# Reading a nanobody's interface with an Xcc1710-like protein

The target is an Xcc1710-like domain-containing protein from Woeseia, possibly a single domain of the full protein. The binding site spans its N-terminal loop, a short strand with flanking loops, and a helix. Nothing here was tested at the bench: all structures and effects on binding are a model's predictions.

Target sequence: MKFTRDNHTHLSIRRIERGALTIGEETFTESIALTSDTLLRDWPELAVDQLDLNALQRLLDEKPEVIVLGTGWQHQFAPRELMFDLARRGIGLETMDTPAACRTFNILVGEGRRPAALLLID

Starting nanobody: QVQLVETGGGLVQAGGSLRLSCAASGNISSIKDTGWFRQAPGKQRELVAAISSDGSADYADSVKGRFTISRDNTKGSVYLQMNSLKPEDTAVYYCAAKVALPGGTEKKYWGRGTQVTVSS

Co-folded model of the target and the binder:
């Protein structure tokens, strides 16, 4: 893995295609998570309605202000218990389809915010 | 964790030279790629040079032929030799390292930066 020659200092989603996301210069066809500085690979298969804090622990370790959850190419609802658990920790949860989540993540990073995104690819 | 500390910045006249050093501490065996970035006032931080663990190096077009990146893998130190400096090279220079962690995690660490000022 190399620093890219495109002079970007933070991670961003560059291309969104059905079933594939390009982050930096790498294309992913399986679910992926990231912050501006951290790329989190190797996610187990996740059902949106089964998500909990334990499933998100790798993201929580990055101490984000908000988690942007991309639920795949169709919107799905996250468990309400997860939203309450995150709120108790002072962490926002924004749930949307994965293409919208990618665009939202890029905007938040560009604004200097500290988002983490979990982007499901189904 | 990896901690990065830059040294070697300062004030130099145009045409002069400086050598920047980046000392790494902590889990340095996990470092896979190290680079120098710079940020001039009012501009975005940009890549200047990078060196991979296999020794291959890449450079921004604006510094090719003038800057040389090198690494001492046993010490985890990375150097940027800057020759033929120009006023437009004035910036804070940051060392960064990409680290591979368990579970397929890639994390980037930054130093605090060192000021380079090139006077005309």
């Amino acid at each position: 893995m190399k620093f890219t020659r495109d002079n970007h200092t933070h991670l961003s989603i560059r291309r969104i295609e059905r079933g594939a996301l390009t982050i930096g210069e790498e294309t992913f066809t399986e679910s992926i998570a990231l912050t501006s500085d951290t790329l989190l690979r190797d996610w187990p298969e996740l059902a949106v309605d089964q998500l909990d804090l334990n499933a998100l622990q790798r993201l929580l370790d990055e101490k984000p202000e908000v988690i942007v959850l991309g639920t795949g190419w169709q919107h799905q609802f996250a468990p309400r218990e997860l939203m309450f658990d995150l709120a108790r920790r002072g962490i926002g949860l924004e749930t949307m389809d994965t293409p919208a989540a990618c665009r939202t993540f890029n905007i938040l990073v560009g604004e200097g915010r500290r988002p983490a995104a979990l982007l499901l690819i189904d | 964790q990896v901690q990065l500390v830059e040294t070697g910045g300062g004030l130099v006249q145009a045409g002069g030279s400086l050598r920047l050093s980046c000392a790494a501490s902590g889990n340095i065996s996990s470092i896979k790629d190290t680079g120098w970035f710079r940020q001039a006032p009012g501009k975005q931080r940009e890549l200047v040079a990078a060196i991979s663990s296999d020794g291959s190096a890449d450079y921004a077009d604006s510094v090719k032929g003038r800057f040389t990146i090198s690494r001492d893998n046993t010490k985890g130190s990375v150097y940027l030799q800057m020759n033929s400096l120009k006023p437009e090279d004035t910036a804070v220079y940051y060392c960064a390292a990409k680290v591979a962690l368990p579970g397929g995690t890639e994390k980037k660490y930054w130093g605090r930066g060192t000021q380079v000022t090139v006077s005309s």

Residues are numbered sequentially along each chain, without an antibody numbering scheme. Initially, the binder surrounds target Phe3, while its CDR3 loop runs alongside target Asp37 to Asp42 and reaches Arg58 and Glu62 on the helix. Each trial changes the incumbent, the best binder so far.

## Asp33Glu, Ala50Pro and Gly104Arg

Q: How does the starting design fare with Asp33Glu, Ala50Pro and Gly104Arg?

A: It underperforms badly in silico. Originally, binder Asp33 (CDR1) and Ala50 (CDR2) touch target Phe3, while Gly104 (CDR3) hydrogen-bonds through its backbone to target Arg41 and Asp42. The variant cannot be placed reliably, so no single change can be blamed.

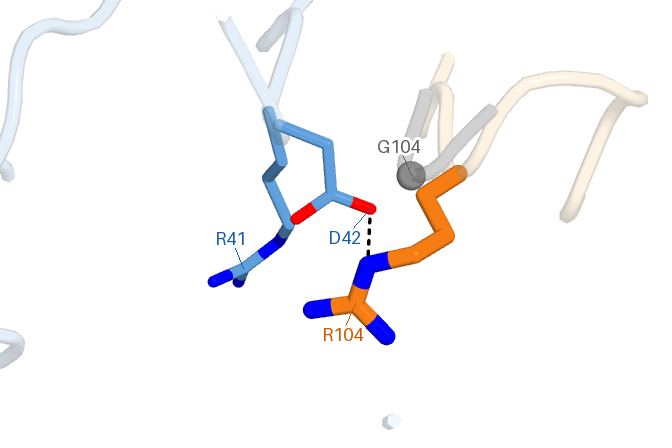
Gly104Arg beside target Arg41 and Asp42, with the old residue gray, the new orange and the target's residues blue. Only one of the repeated predictions is pictured each time, with dashes for its possible hydrogen bonds; the discussion ignores those that don't recur across predictions.

## Asp33Glu and Gly104Arg

Q: What happens with only Asp33Glu and Gly104Arg?

A: The pair is far inferior by the score. Binder Glu33 lengthens an acid that hydrogen-bonds to target Phe3's backbone, and Arg104 adds bulk and charge near target Arg41 and Asp42. The binding mode is again uncertain, so the setback does not require Pro50.

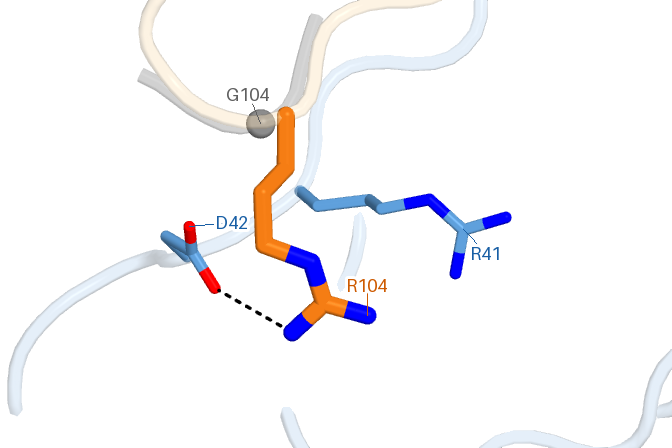
Gly104Arg with target Arg41 and Asp42.

## Thr105Trp and Lys108Asn

Q: What do Thr105Trp and Lys108Asn do in CDR3?

A: They are predicted to be very damaging. Binder Thr105 rests against target Leu40 and hydrogen-bonds to Arg58; binder Lys108 lies against target Phe3 and pairs backbones with Asp37. No dependable complex emerges. Tryptophan may be too bulky, or asparagine too short and polar.

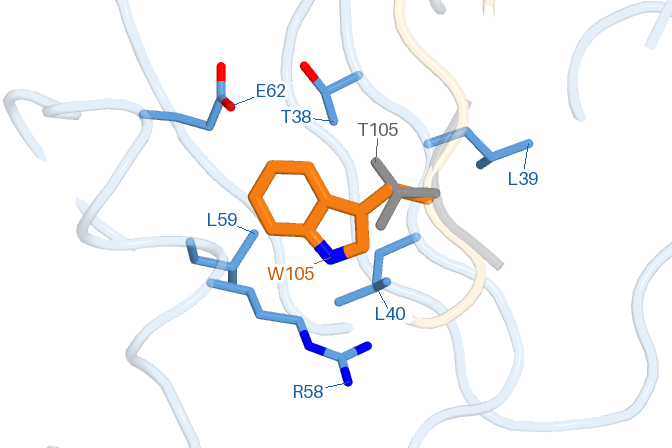
Thr105Trp among target Thr38, Leu40, Arg58 and Glu62.

## Gly35Leu, Gly104Ser and Lys108Leu

Q: Where do Gly35Leu, Gly104Ser and Lys108Leu leave the design?

A: Far behind the incumbent by the score. Binder Gly35 (CDR1) only grazes target Phe3, so leucine might crowd the ring. The other changes alter CDR3 beside target Arg41 and Asp37, but without a trustworthy placement the cause stays open.

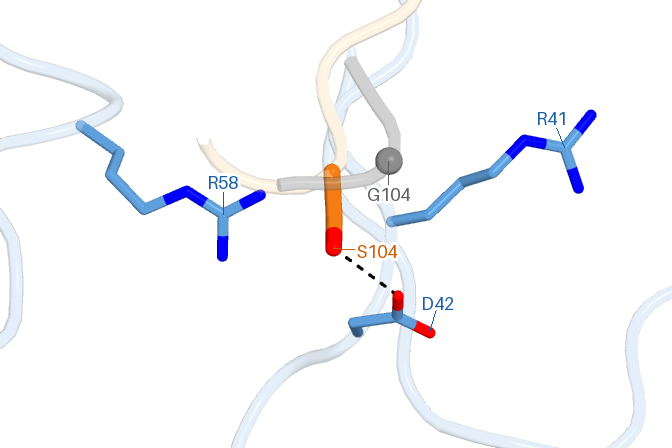
Gly104Ser near target Arg41, Asp42 and Arg58.

## Ala96Leu, Gly104Ile and Lys108Tyr

Q: How do Ala96Leu, Gly104Ile and Lys108Tyr compare with the incumbent?

A: This variant underperforms heavily in silico and finds no convincing fit. Binder Ala96 and Lys108, both in CDR3, already touch target Phe3, so bulkier replacements may overfill that space. Branched Ile104 could also restrict the backbone that meets target Arg41.

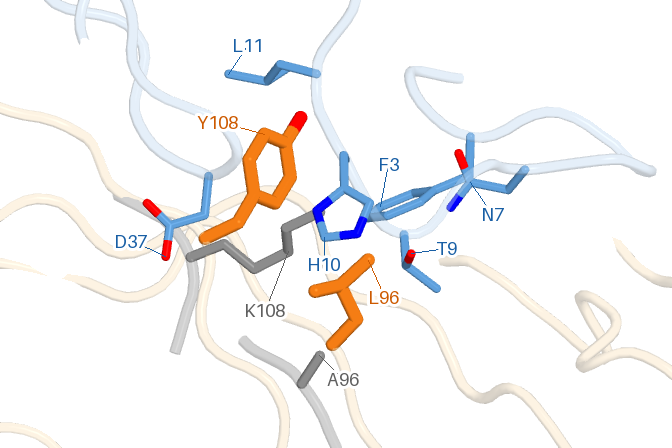
Lys108Tyr and Ala96Leu near target Phe3, Thr9, Leu11 and Asp37.

## Gly35Leu and Ser56Arg

Q: What follows from pairing Gly35Leu with Ser56Arg?

A: The pairing is predicted to be severely damaging. Binder Ser56 (CDR2) hydrogen-bonds to target Lys2, which arginine might repel. Leu35 could again crowd target Phe3. Both ideas are tentative because the modelled arrangement is unreliable.

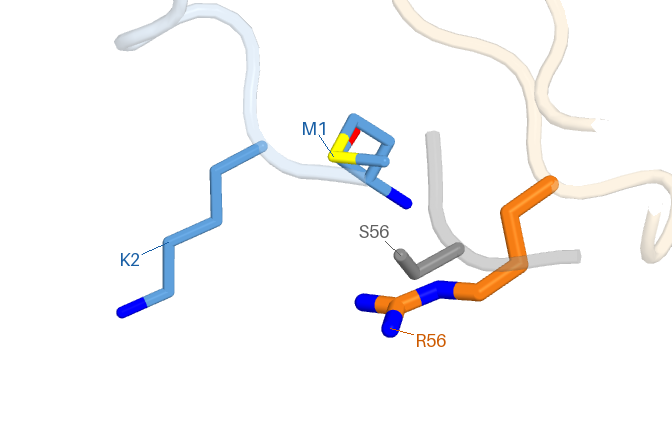
Ser56Arg beside target Met1 and Lys2.

## Asp33Pro and Val99Leu

Q: What is the effect of Asp33Pro with Val99Leu?

A: The result is much inferior by the score. Proline lacks the side-chain group with which binder Asp33 hydrogen-bonds to target Phe3's backbone, and it constrains CDR1. Binder Val99 (CDR3) merely brushes target Met1. With no credible binding mode, their effects cannot be separated.

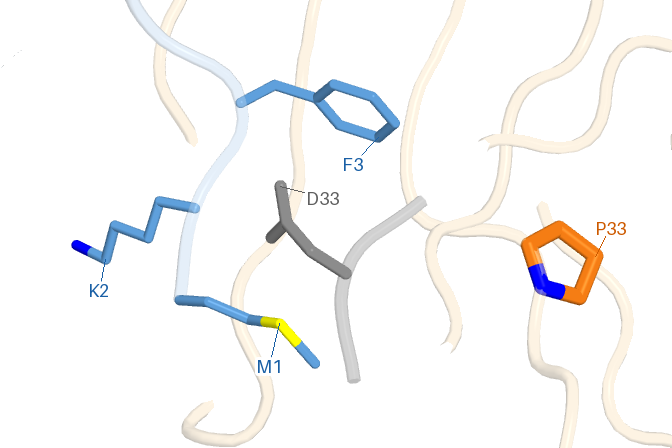
Asp33Pro laid onto the earlier design's pose, with target Met1, Lys2 and Phe3.

## Asp33Glu, Tyr59Asp and Gly104Arg

Q: How does Tyr59Asp fare alongside Asp33Glu and Gly104Arg?

A: The trio underperforms by a wide margin in silico. Binder Tyr59 (CDR2) has no persistent target contact, and an acid there does not rescue the other two changes. The complex remains poorly defined, and the starting design stays the incumbent.

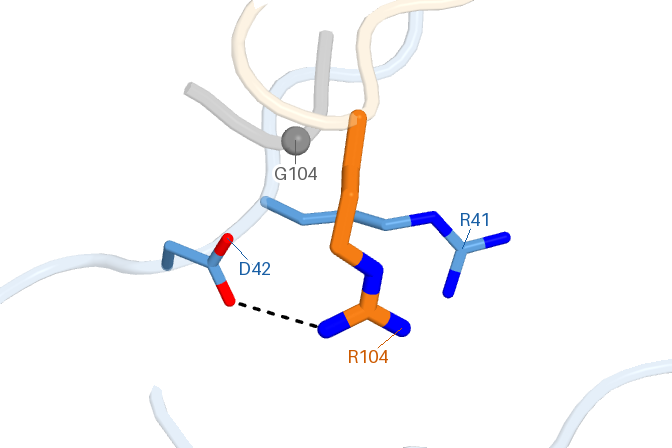
Gly104Arg next to target Arg41 and Asp42.

## Asp33Glu, Lys98Ile and Lys108Ile

Q: What comes of Asp33Glu, Lys98Ile and Lys108Ile?

A: They are predicted to be strongly advantageous, and all three enter the new incumbent. Binder Glu33 keeps the hydrogen bond to target Phe3's backbone. In CDR3, Ile98 gives up lysine's hydrogen bond to target Lys2 but nestles against Met1, Lys2 and Phe3. Ile108 loses the bond to target Thr9, gains contact with Met1 and preserves backbone pairing with Asp37.

Nearby, binder Glu106 gains a hydrogen bond to target Met1's backbone, and binder Lys107 a salt bridge with target Asp37. Nonpolar side chains plausibly suit Met1 and Phe3 better than charged lysines, though no change is tested alone.

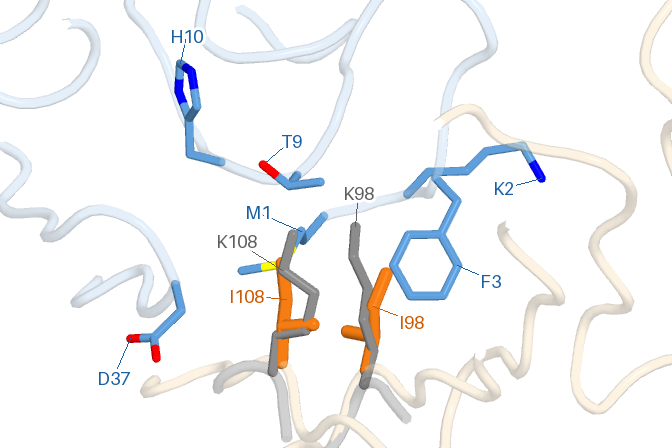
Lys108Ile and Lys98Ile near target Met1, Lys2, Phe3 and Asp37.

## Glu33Arg and Gly103Ser

Q: How does this incumbent respond to Glu33Arg and Gly103Ser?

A: The variant is inferior by the score. Binder Ser103 (CDR3) retains glycine's backbone hydrogen bond to target Arg58. Arg33 touches target Lys2 and Phe3 but loses the bond to Phe3's backbone, while binder Leu47 and Ala50 shed contacts with the same loop. That points tentatively to Arg33, whose side chain cannot accept a hydrogen bond as an acid can.

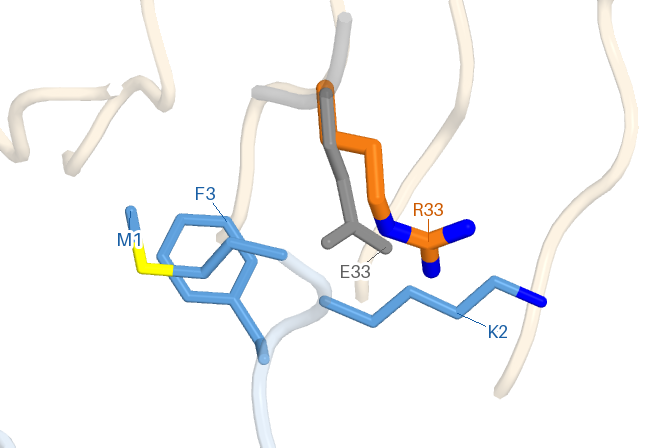
Glu33Arg beside target Met1, Lys2 and Phe3.

## Ala96Ser and Gly104Arg

Q: What is the outcome of Ala96Ser with Gly104Arg?

A: The pair outperforms the incumbent in silico and is carried forward. Binder Ser96 stays small and still touches target Phe3. Arg104 keeps the backbone bond to target Arg41 and adds a salt bridge with Asp42. This may outweigh its proximity to positively charged Arg41 and some lost packing, including binder Ile108 against target Phe3. Arg104 also appeared in earlier setbacks, so its value seems to depend on the surrounding sequence.

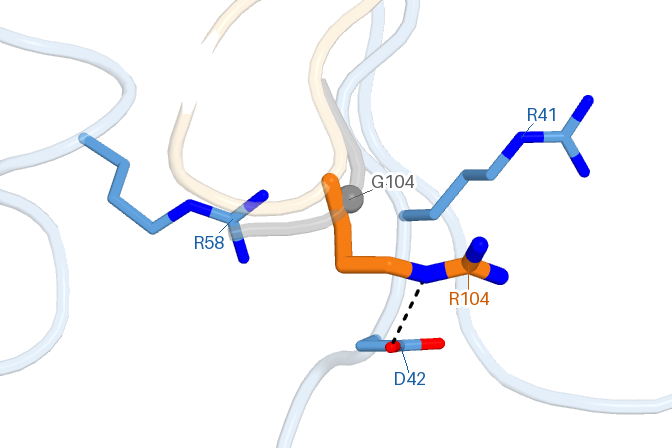
Gly104Arg with target Arg41, Asp42 and Arg58.

## Ser52Gly and Thr105Leu

Q: What happens with Ser52Gly and Thr105Leu?

A: They are predicted to be damaging. Binder Leu105 sits against target Thr38 and Leu40, which threonine now only skims, while Gly52 (CDR2) loses a faint contact with target Lys2. These contacts do not readily explain the decline; glycine may loosen CDR2, or a polar residue may better suit the neighborhood of target Arg58.

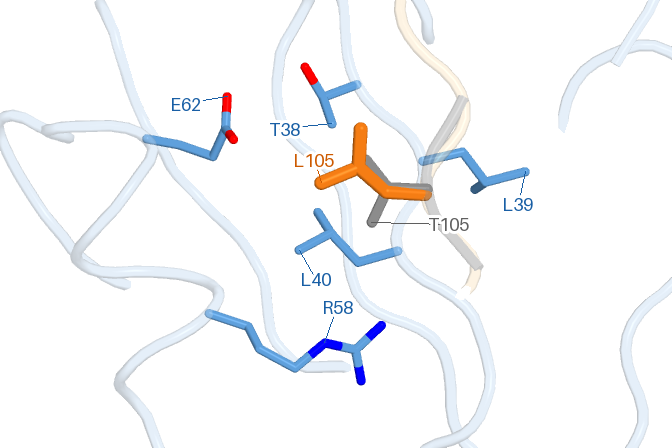
Thr105Leu among target Thr38, Leu40, Arg58 and Glu62.

## Ser96Ile, Gly103Arg and Glu106Ile

Q: How do Ser96Ile, Gly103Arg and Glu106Ile perform?

A: They underperform sharply in silico, leaving the binder's placement unresolved. Ile106 cannot reproduce binder Glu106's salt bridge with target Arg41 or its side-chain hydrogen bond to Met1. Binder Ile96 might also crowd target Phe3, and binder Arg103 might repel target Arg58.

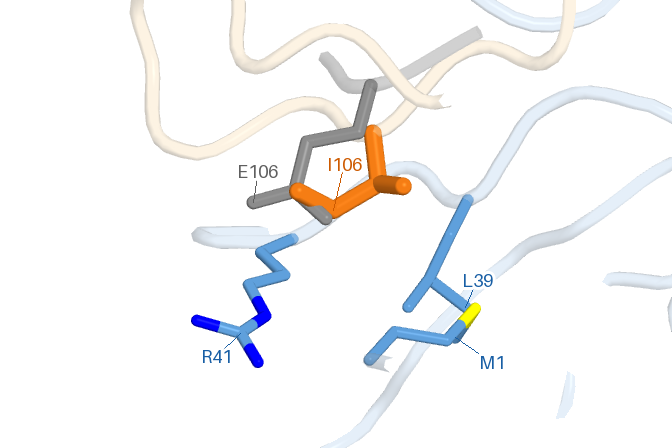
Glu106Ile near target Met1, Leu39 and Arg41.

## Glu106Tyr and Lys107Leu

Q: What is the verdict on Glu106Tyr with Lys107Leu?

A: The variant is greatly inferior by the score. In the incumbent, binder Glu106 forms a salt bridge with target Arg41, while binder Lys107 bridges target Asp37 and Glu62 and hydrogen-bonds to Thr38. Removing both charges probably explains why no reliable complex is found.

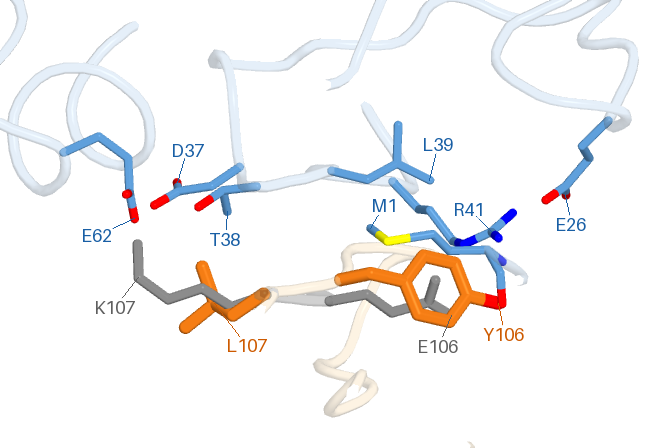
Glu106Tyr and Lys107Leu laid onto the earlier design's pose, with target Asp37, Thr38, Arg41 and Glu62.

## Ala50Pro and Gly103Ser

Q: What results from Ala50Pro and Gly103Ser?

A: The combination is superior by the score and becomes the incumbent. Binder Pro50 maintains contact with target Phe3, and Ser103 keeps the backbone bond to target Arg58. Binder Ile108 gains contact with target Leu11, while binder Asp58 loses its salt bridge with target Arg5. With the contacts so similar, the cause is unclear; both replacements may reduce backbone flexibility.

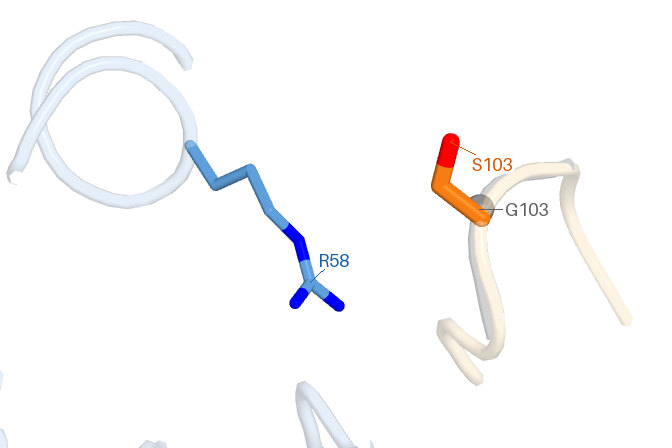
Gly103Ser beside target Arg58.

## The best design

The best design carries Asp33Glu, Ala50Pro, Ala96Ser, Lys98Ile, Gly103Ser, Gly104Arg and Lys108Ile. It far outperforms the start in silico, and its interface is predicted with confidence.

Final nanobody: QVQLVETGGGLVQAGGSLRLSCAASGNISSIKETGWFRQAPGKQRELVAPISSDGSADYADSVKGRFTISRDNTKGSVYLQMNSLKPEDTAVYYCSAIVALPSRTEKIYWGRGTQVTVSS

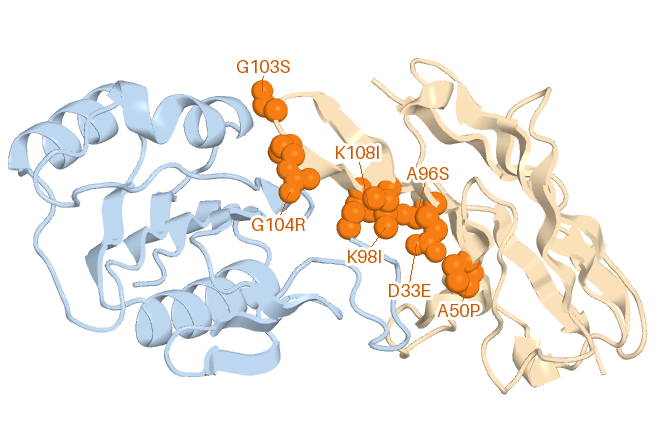
The final complex, with the target pale blue, the binder pale orange and the side chains that differ from the start as orange spheres.

## What this target wants

The predictions favor a snug, largely nonpolar surround for target Met1 and Phe3. Binder Phe37, Leu47, Pro50 and Ile98 enclose Phe3, and Ile98 and Ile108 cover Met1. They also favor small residues at binder positions 35 and 96, and an acid at 33 to hydrogen-bond to Phe3's backbone.

Along the target's strand, the favored CDR3 combines backbone pairing with matched charges. Binder positions 104, 106 and 108 pair with target Arg41, Leu39 and Asp37. Binder Glu106 meets target Arg41, Lys107 meets Asp37 and Glu62, and, in a suitable background, Arg104 meets Asp42. Small polar residues at binder 103 and 105 suit target Arg58, while binder Asp61 complements target Arg5.

The predictions argue against bulk at binder positions 35, 96 and 105, proline or arginine at 33, and removing the charges at 106 and 107. These cautions all come from combined changes, and a change that accompanies a setback in one background can belong to an improvement in another.